Scientist: How can a nanobody grip a surface that mixes greasy side chains with acids and exposed backbone? Burying the first sheds water favorably, while burying the others calls for polar partners. The target is a GIY-YIG domain-containing protein.

Target: MVTEDGVTYHIYILASQPNGTLYIGITNNLALRLSQHKGGRGSEFAQRYAVNRLVYVEGYDTPSDAIRREKQLKKWNRAWKIELIEKNNPDWQDLSDLAIFGIS

Starting nanobody: EVQLVESGGGVVQPGRSLRLSCAASGFILLAFYMHWVRQAPGKGLEWIGNILLVSPPEYNPSLKSLVTISRDDSTNTLYLQMNSLRAEDTAIYYCARHRFPFTPDDLKYWGKGTLVTVSS

The two are predicted to dock like this:
């Protein structure tokens, strides 16, 4: 049995702008991953479409739960993803600074 | 290790206000549904409200005019502001986190609670 104590996994959604291009990711180091995306080093797709605003985040205690959720979200149509974002972040605020504060 | 520690309880006079705190460690509050729940002597658990991300908090309709939930992400601390306190608000107040952020039915992590006594 592999223990993952002390490691939190995050599912996150980046957007280029409100109602813009979306990118769904998973990480065990949210601060580092956000820094990579903001610096254009996160992914070729995200850099090409300027997708670097953190508009949604969920935390998980285990990688298997996070992976299951990520697969679920990637299968959702766009309208369902937008609804999730707008319910929890109606103004499409970039949540990056808030998320980083809680980690440091 | 997920830990939640409530504080700020005590004896207050009716009509006064009180702010409770919930210090969280082992996770970031932003990424999880967080709840306040209370239990009056001899009663069951009563849900007060929750907060997630940056949407407006949700509240128990019977308590909405008396309470405000907020979060300080820089200190990873959840707050419950209670106003116009009444004797019936005497209870142990808990903060709680769901096992999963997207399914709010399973409150797995609880603090030890903080007692609020409203004496007339």
């Amino acid at each position: 049995m592999v223990t993952e104590d002390g490691v939190t996994y995050h599912i996150y959604i980046l957007a280029s702008q409100p109602n813009g291009t979306l990118y769904i990711g998973i990480t065990n180091n949210l601060a580092l991953r956000l820094s990579q995306h903001k610096g254009g080093r996160g992914s070729e797709f995200a850099q090409r479409y300027a997708v670097n605003r953190l508009v949604y985040v969920e935390g998980y205690d285990t990688p298997s739960d996070a992976i299951r959720r990520e697969k679920q979200l990637k299968k959702w149509n766009r309208a369902w993803k937008i609804e999730l974002i707008e319910k929890n972040n109606p103004d499409w605020q970039d949540l990056s600074d808030l998320a980083i504060f809680g980690i440091s | 290790e997920v830990q939640l520690v409530e504080s700020g309880g005590g004896v207050v006079q009716p009509g006064r206000s009180l702010r409770l705190s919930c210090a969280a460690s082992g996770f970031i509050l932003l990424a999880f549904y967080m709840h306040w729940v209370r239990q009056a002597p001899g009663k069951g658990l009563e849900w007060i409200g929750n907060i997630l991300l940056v949407s407006p908090p949700e509240y128990n309709p019977s308590l909405k005019s008396l309470v405000t939930i907020s979060r300080d992400d820089s200190t990873n601390t959840l707050y419950l502001q209670m106003n116009s306190l009444r004797a019936e608000d005497t209870a142990i107040y808990y903060c709680a986190r769901h096992r999963f952020p997207f399914t709010p039915d399973d409150l797995k992590y609880w603090g030890k609670g903080t007692l609020v006594t409203v004496s007339s």

Colleague: All structures and outcomes here are model predictions, untested by experiment. Numbering runs sequentially along each chain, without an antibody scheme.

Scientist: Binder Ile28 touches target Ala99, Gly102 and Ile103; Leu53 and Val54 flank target Asn88. Rate p.Ile28Lys+p.Leu53Asp+p.Val54Ile for binding.

Colleague: Very harmful, most likely. No reliable pose emerges; two new charges may be costly to bury.

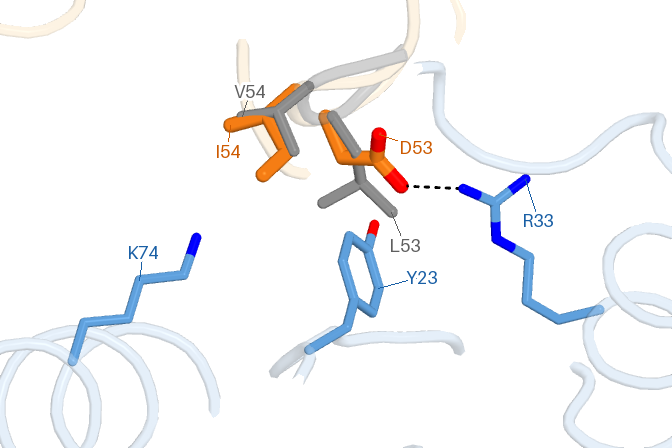
Edits p.Val54Ile+p.Leu53Asp appear with the old binder overlaid on the new pose, old side chains gray, new orange, and target Tyr23, Arg33 and Lys74 blue. Here and below, any dashes link polar atoms that lie close in one sampled model; a bond that most other predictions lack is treated as absent in the text.

Scientist: Binder Pro101 meets target Glu58 and Tyr60. Does p.Ile28Val+p.Pro101Thr at least match the running best?

Colleague: No, it is predicted to fall short. Val28 keeps isoleucine's partners, but Thr101 only grazes target Asp65, and binder Leu30 leaves target Val57, suggesting looser packing.

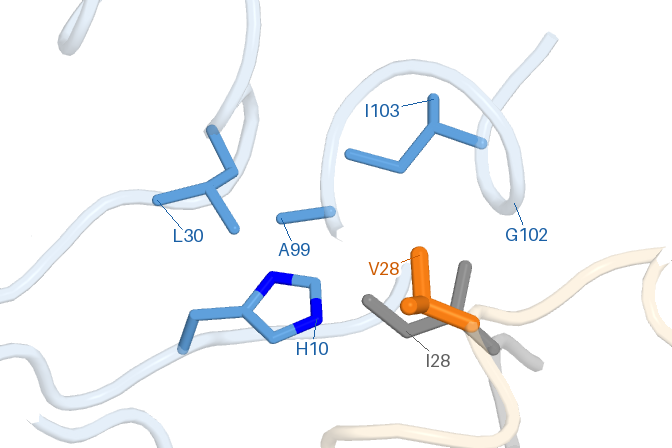
Edit p.Ile28Val appears with target Ala99, Gly102 and Ile103.

Scientist: In CDR3, Phe100 touches target Tyr60 and Asp65, Phe102 touches target Tyr60 and Arg69, and Thr103 has no steady partner. Does p.Phe100His+p.Phe102Trp+p.Thr103Ser leave affinity intact?

Colleague: Predicted affinity actually increases, making this the running best. His100 loses target Tyr60, Ser103 stays free, and Trp102 adds target Asp65. The broader ring may help, though no edit is isolated.

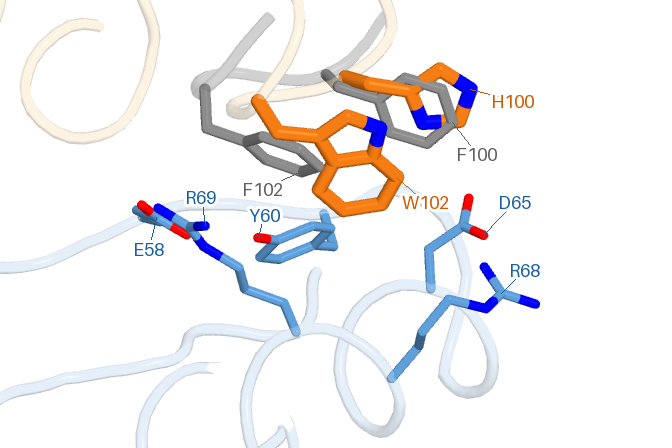
Edits p.Phe102Trp+p.Phe100His appear with target Tyr60, Asp65 and Arg69.

Scientist: Binder Leu52 grazes target Asn88, and His100 touches target Asp65. Would p.Leu52Asn+p.His100Phe+p.Pro101Ile hurt the grip?

Colleague: Yes, modelled binding weakens greatly, leaving no dependable pose to explain why.

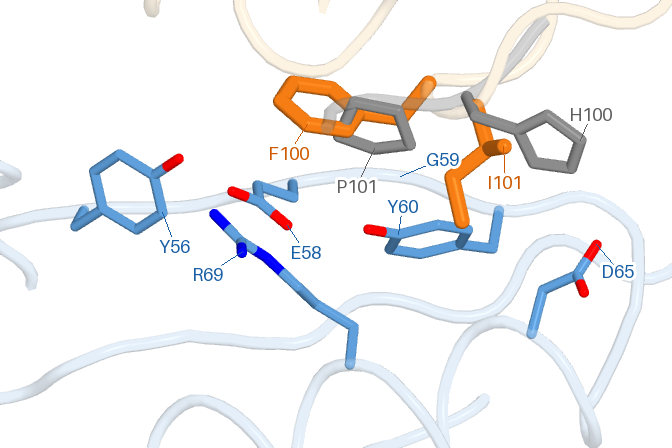
Edits p.His100Phe+p.Pro101Ile appear with target Glu58, Tyr60 and Asp65.

Scientist: CDR1's Leu30 nestles against target Val57, Leu98 and Ala99. Is binding diminished with p.Leu30Phe+p.His100Phe?

Colleague: Yes, sharply, in the prediction. Phe30 keeps those partners and Phe100 regains target Tyr60, but binder Ile28 and Ala31 lose target Ala99 and Glu58, respectively. The bulkier residue 30 may displace its neighbors.

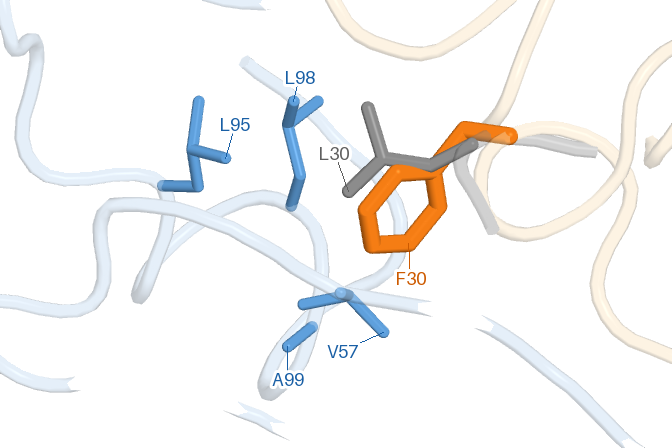
Edit p.Leu30Phe appears with target Val57, Leu98 and Ala99.

Scientist: Binder Arg99 has no steady contact. Does p.Arg99Pro+p.His100Phe compromise recognition?

Colleague: Yes, predicted recognition suffers badly, with no trustworthy pose. Proline might restrict CDR3's shape.

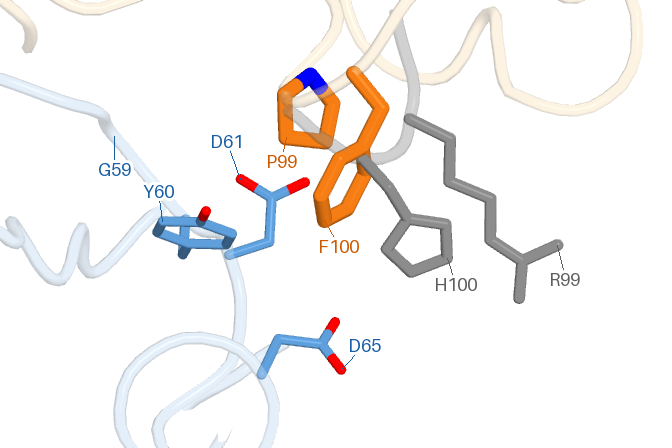
Edits p.His100Phe+p.Arg99Pro appear with target Tyr60, Asp61 and Asp65.

Scientist: Binder Pro104 also lacks a steady partner. How do you rate p.Leu30Phe+p.Arg99Pro+p.Pro104Asp?

Colleague: Very harmful, most likely. The pose is uncertain; crowding in CDR1 and an altered CDR3 backbone could both contribute.

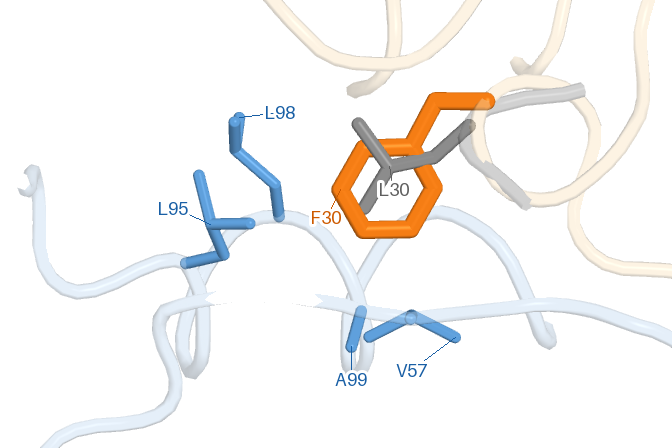
Edit p.Leu30Phe appears with target Val57, Leu95 and Leu98.

Scientist: Binder Tyr33 brushes target Lys87 and Asn88. Does p.Tyr33Arg+p.His100Phe+p.Pro101Ile clear the bar of the running best?

Colleague: Yes, it surpasses it in the prediction and is carried forward. Arg33 has no steady partner, Phe100 regains target Tyr60, and Ile101 touches target Glu58. Binder Trp102 trades target Tyr60 for Leu84 and a hydrogen bond to Glu58, plausibly suiting indole's greasy face and NH donor. Both CDR3 edits fare badly alongside p.Leu52Asn, so context matters.

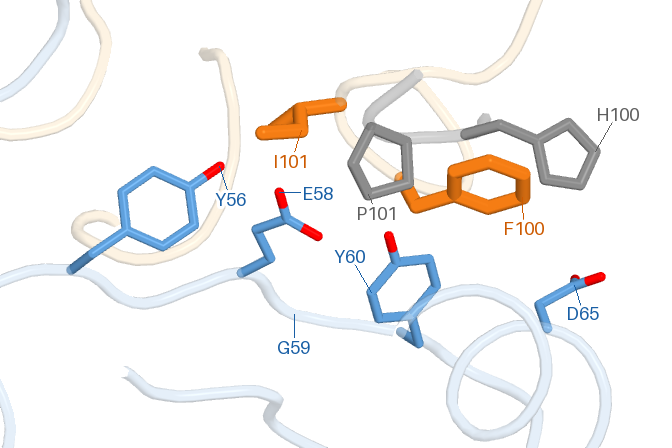
Edits p.Pro101Ile+p.His100Phe appear with target Glu58, Tyr60 and Asp65.

Scientist: In CDR2, Leu53 touches target Tyr56 and Asn88; Val54 touches target Asn89 and Leu95 and bonds backbone-to-backbone with Asn88. Does p.Leu53Asn+p.Val54Gln leave affinity intact?

Colleague: No, computed affinity drops steeply. Asn53 hydrogen-bonds to target Val57's backbone, but the pair loses packing against target Tyr56 and Asn89. Amides probably replace these hydrophobic side chains poorly.

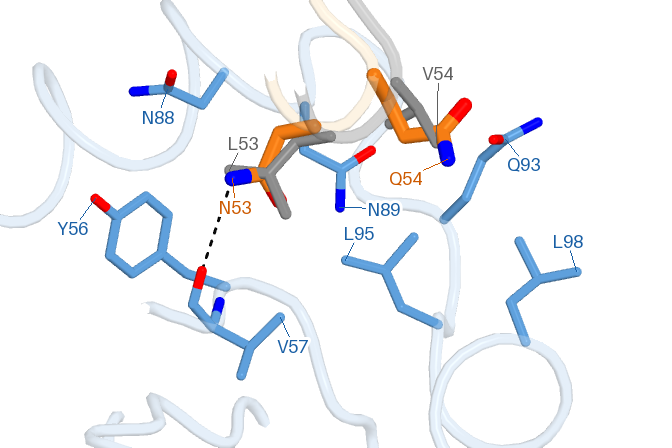
Edits p.Val54Gln+p.Leu53Asn appear with target Tyr56, Val57 and Asn88.

Scientist: Binder Trp102 now contacts target Glu58, Arg69 and Leu84. Would p.Leu52Ile+p.Val54Tyr+p.Trp102Ile hurt the grip?

Colleague: Yes, predicted binding is far weaker, without a settled pose. Tyr54 may crowd CDR2, and isoleucine lacks indole's donor.

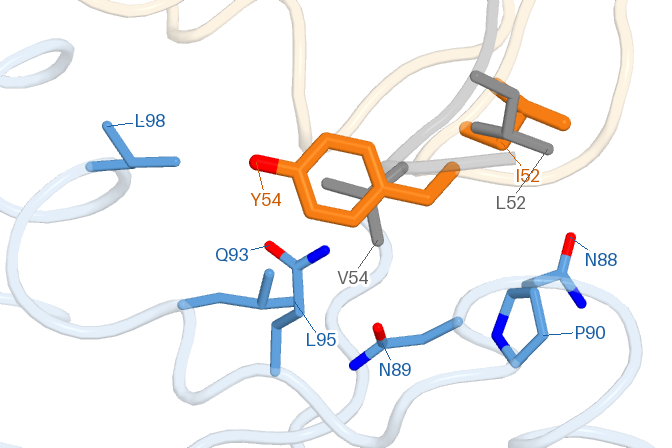
Edits p.Val54Tyr+p.Leu52Ile appear with target Asn88, Asn89 and Leu95.

Scientist: Binder Leu107 makes no lasting contact. Is binding diminished with p.Trp102Tyr+p.Leu107Ile?

Colleague: No, it is predicted to be about the same, and the running best stays. Ile107 remains free. Tyr102 touches target Leu84 and hydrogen-bonds to Asn88, so another aromatic donor apparently serves.

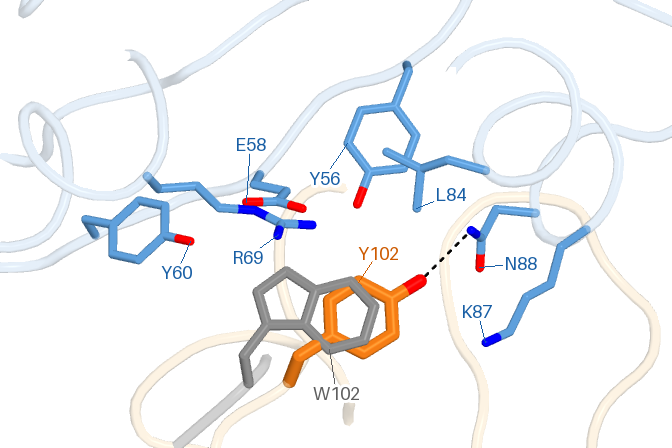
Edit p.Trp102Tyr appears with target Glu58, Leu84 and Asn88.

Scientist: Binder Phe100 rests on target Tyr60 and Asp65. Does p.Leu30Val+p.Val54Ile+p.Phe100Leu compromise recognition?

Colleague: Yes, severely, in the model. Leu100 keeps both partners and Ile54 adds target Gln93, but Val30 retains only target Leu98, and binder Trp102 loses its hydrogen bond. Valine may be too short at 30.

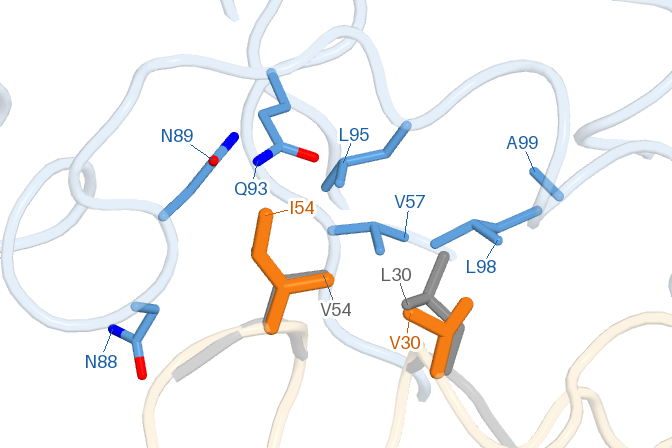
Edits p.Val54Ile+p.Leu30Val appear with target Val57, Gln93 and Leu98.

Scientist: Rate p.Leu53Phe+p.Phe100Tyr+p.Trp102Leu, which replaces residues facing target Tyr56, Tyr60 and Glu58, respectively.

Colleague: Very harmful, most likely. Phe53 touches more, yet binder Val54 and Ser55 lose their backbone bonds to target Asn88, as though the ring pries CDR2 away. Tyr100 also loses target Asp65, and Leu102 scarcely makes contact.

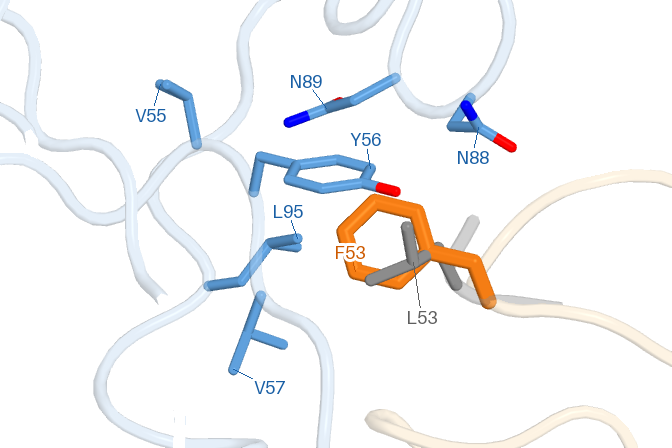
Edit p.Leu53Phe appears with target Tyr56, Asn88 and Leu95.

Scientist: Binder Arg99 now skims target Gly59, Asp61 and Asp65. Is p.Arg99Pro+p.Phe100Ile+p.Trp102Tyr as good as the running best?

Colleague: No, it is expected to fall short. Pro99 has no steady partner, Ile100 keeps only target Tyr60, and Tyr102 merely grazes target Arg68. Since Tyr102 is tolerated in another variant, its altered neighbors may be responsible.

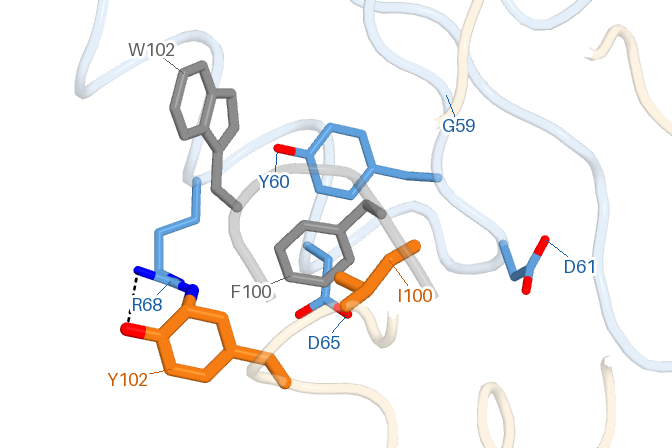
Edits p.Trp102Tyr+p.Phe100Ile appear with target Tyr60 and Arg68, the old binder overlaid on the new pose.

Scientist: Binder Leu52 still only brushes target Asn88, and Leu107 is free. Does p.Leu52Tyr+p.Leu107Phe leave affinity intact?

Colleague: Predicted affinity actually increases, giving a new running best. Tyr52 lies against target Tyr56 and Asn88, hydrogen-bonding to Tyr56 and Val57's backbone, while binder Leu53 gains target Leu95. A hydroxyl-tipped ring plausibly suits this mixed patch, though Phe107, without steady contact, could contribute indirectly.

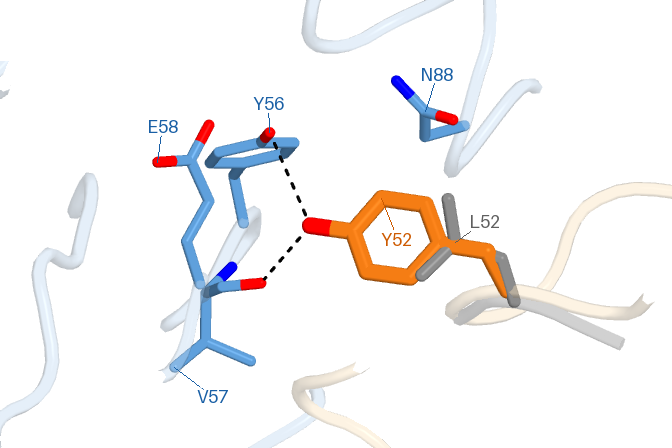
Edit p.Leu52Tyr appears with target Tyr56, Val57 and Asn88.

Scientist: Binder Phe27 grazes target Thr8, and Tyr109 hydrogen-bonds to target Asp61. Would p.Phe27Trp+p.Tyr52Ile+p.Tyr109Trp hurt the grip?

Colleague: Yes, modelled binding weakens. All three new residues make only glancing contact, and losing both tyrosines' hydrogen bonds is the likely cost.

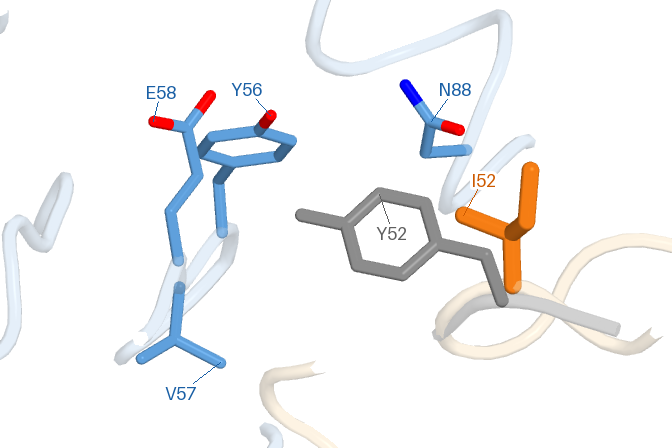
Edit p.Tyr52Ile appears with target Tyr56, Val57 and Asn88.

Scientist: Binder Ser55 bonds to target Asn88's backbone, while Leu30 and Leu53 cover hydrophobic surface. Is binding diminished with p.Leu30His+p.Leu53Lys+p.Ser55Gly?

Colleague: Yes, greatly, by prediction, and no pose is convincing. Polar replacements probably suit that surface poorly, and glycine may loosen CDR2.

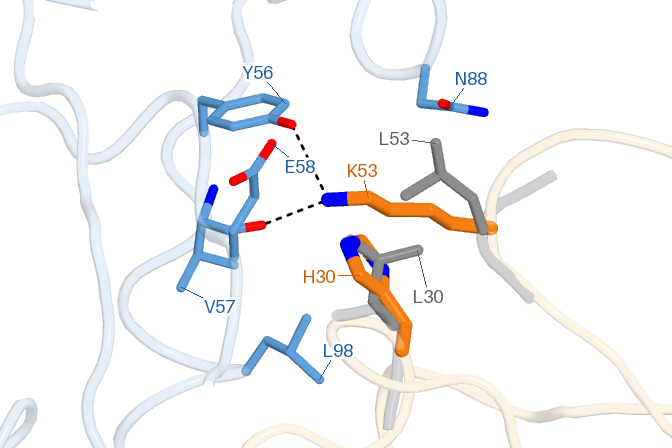
Edits p.Leu53Lys+p.Leu30His appear with target Tyr56, Val57 and Leu98, the old binder overlaid on the new pose.

Scientist: Binder Arg97 forms a salt bridge with target Asp61. Does p.Leu30Phe+p.Arg97Asn+p.Phe100Tyr compromise recognition?

Colleague: Yes, predicted recognition is far poorer. Phe30 takes target Leu95 from binder Leu53, Tyr100 keeps phenylalanine's partners, and Asn97 loses the bridge. A new bridge from binder Arg99 to target Asp65 apparently cannot compensate.

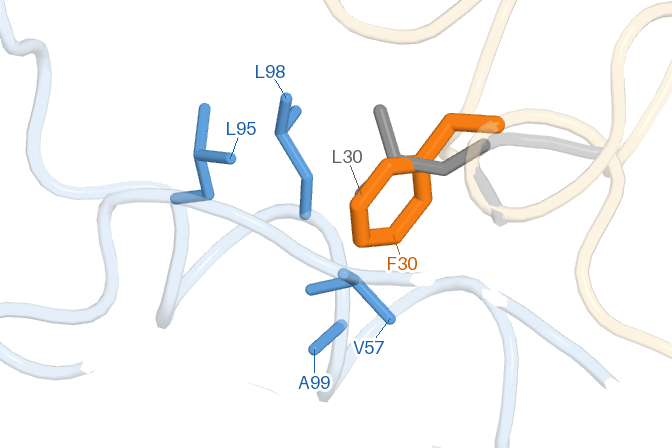
Edit p.Leu30Phe appears with target Val57, Leu95 and Leu98.

Scientist: Rate p.Ile28Tyr+p.Val54Leu+p.Trp102Asn, which replaces residues touching target Ile103, Leu95 and Glu58, respectively.

Colleague: Neutral, most likely, so the running best stays. Tyr28 shifts to target His10, Leu30, Ile100 and Phe101, and Leu54 adds target Gln93. That packing may offset Asn102's lack of steady contact.

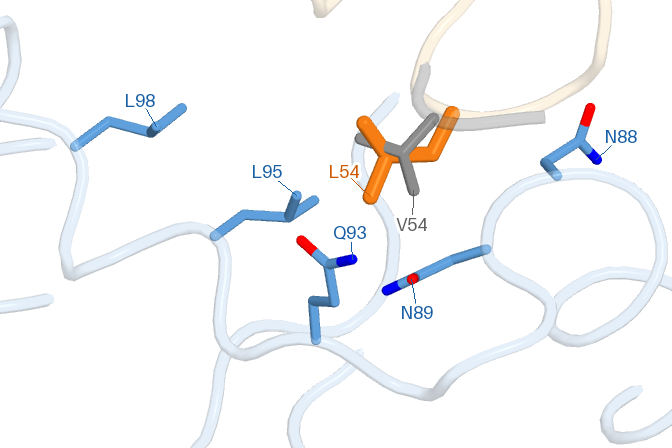
Edit p.Val54Leu appears with target Asn88, Gln93 and Leu95.

Scientist: Which design is best overall?

Colleague: The one carrying p.Tyr33Arg+p.Leu52Tyr+p.Pro101Ile+p.Phe102Trp+p.Thr103Ser+p.Leu107Phe. It is predicted to be far better than the start, with a confidently modelled interface.

Final nanobody: EVQLVESGGGVVQPGRSLRLSCAASGFILLAFRMHWVRQAPGKGLEWIGNIYLVSPPEYNPSLKSLVTISRDDSTNTLYLQMNSLRAEDTAIYYCARHRFIWSPDDFKYWGKGTLVTVSS

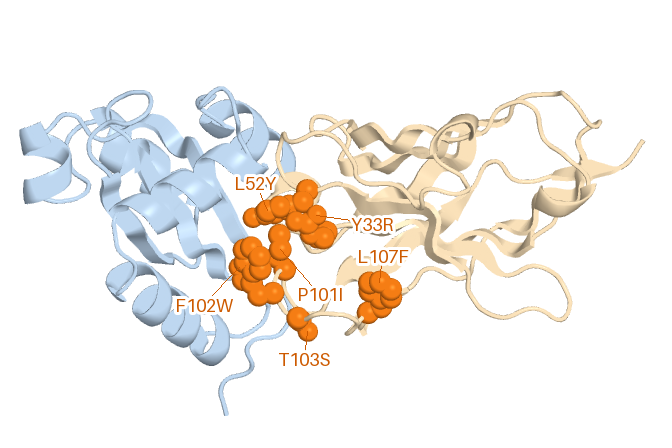
The whole complex shows the target pale blue, the binder pale orange, and side chains differing from the start as orange spheres.

Scientist: What does this target want from a binder?

Colleague: In CDR1, the predictions favor hydrophobic packing at 28 and leucine at 30, against target Val57, Leu98 and Ala99. In CDR2, they favor a hydrogen-bonding tyrosine at 52 and aliphatic residues at 53 and 54, preserving the backbone bonds to target Asn88. In CDR3, they favor Arg97 and Tyr109 facing target Asp61, Phe100 on target Tyr60, and an aromatic donor at 102, though gains elsewhere may replace it.

They disfavor variants that resize binder residue 30, put charge, an amide or a ring at 53, or place proline at 99. Those edits all come in combinations, so individual blame remains an inference.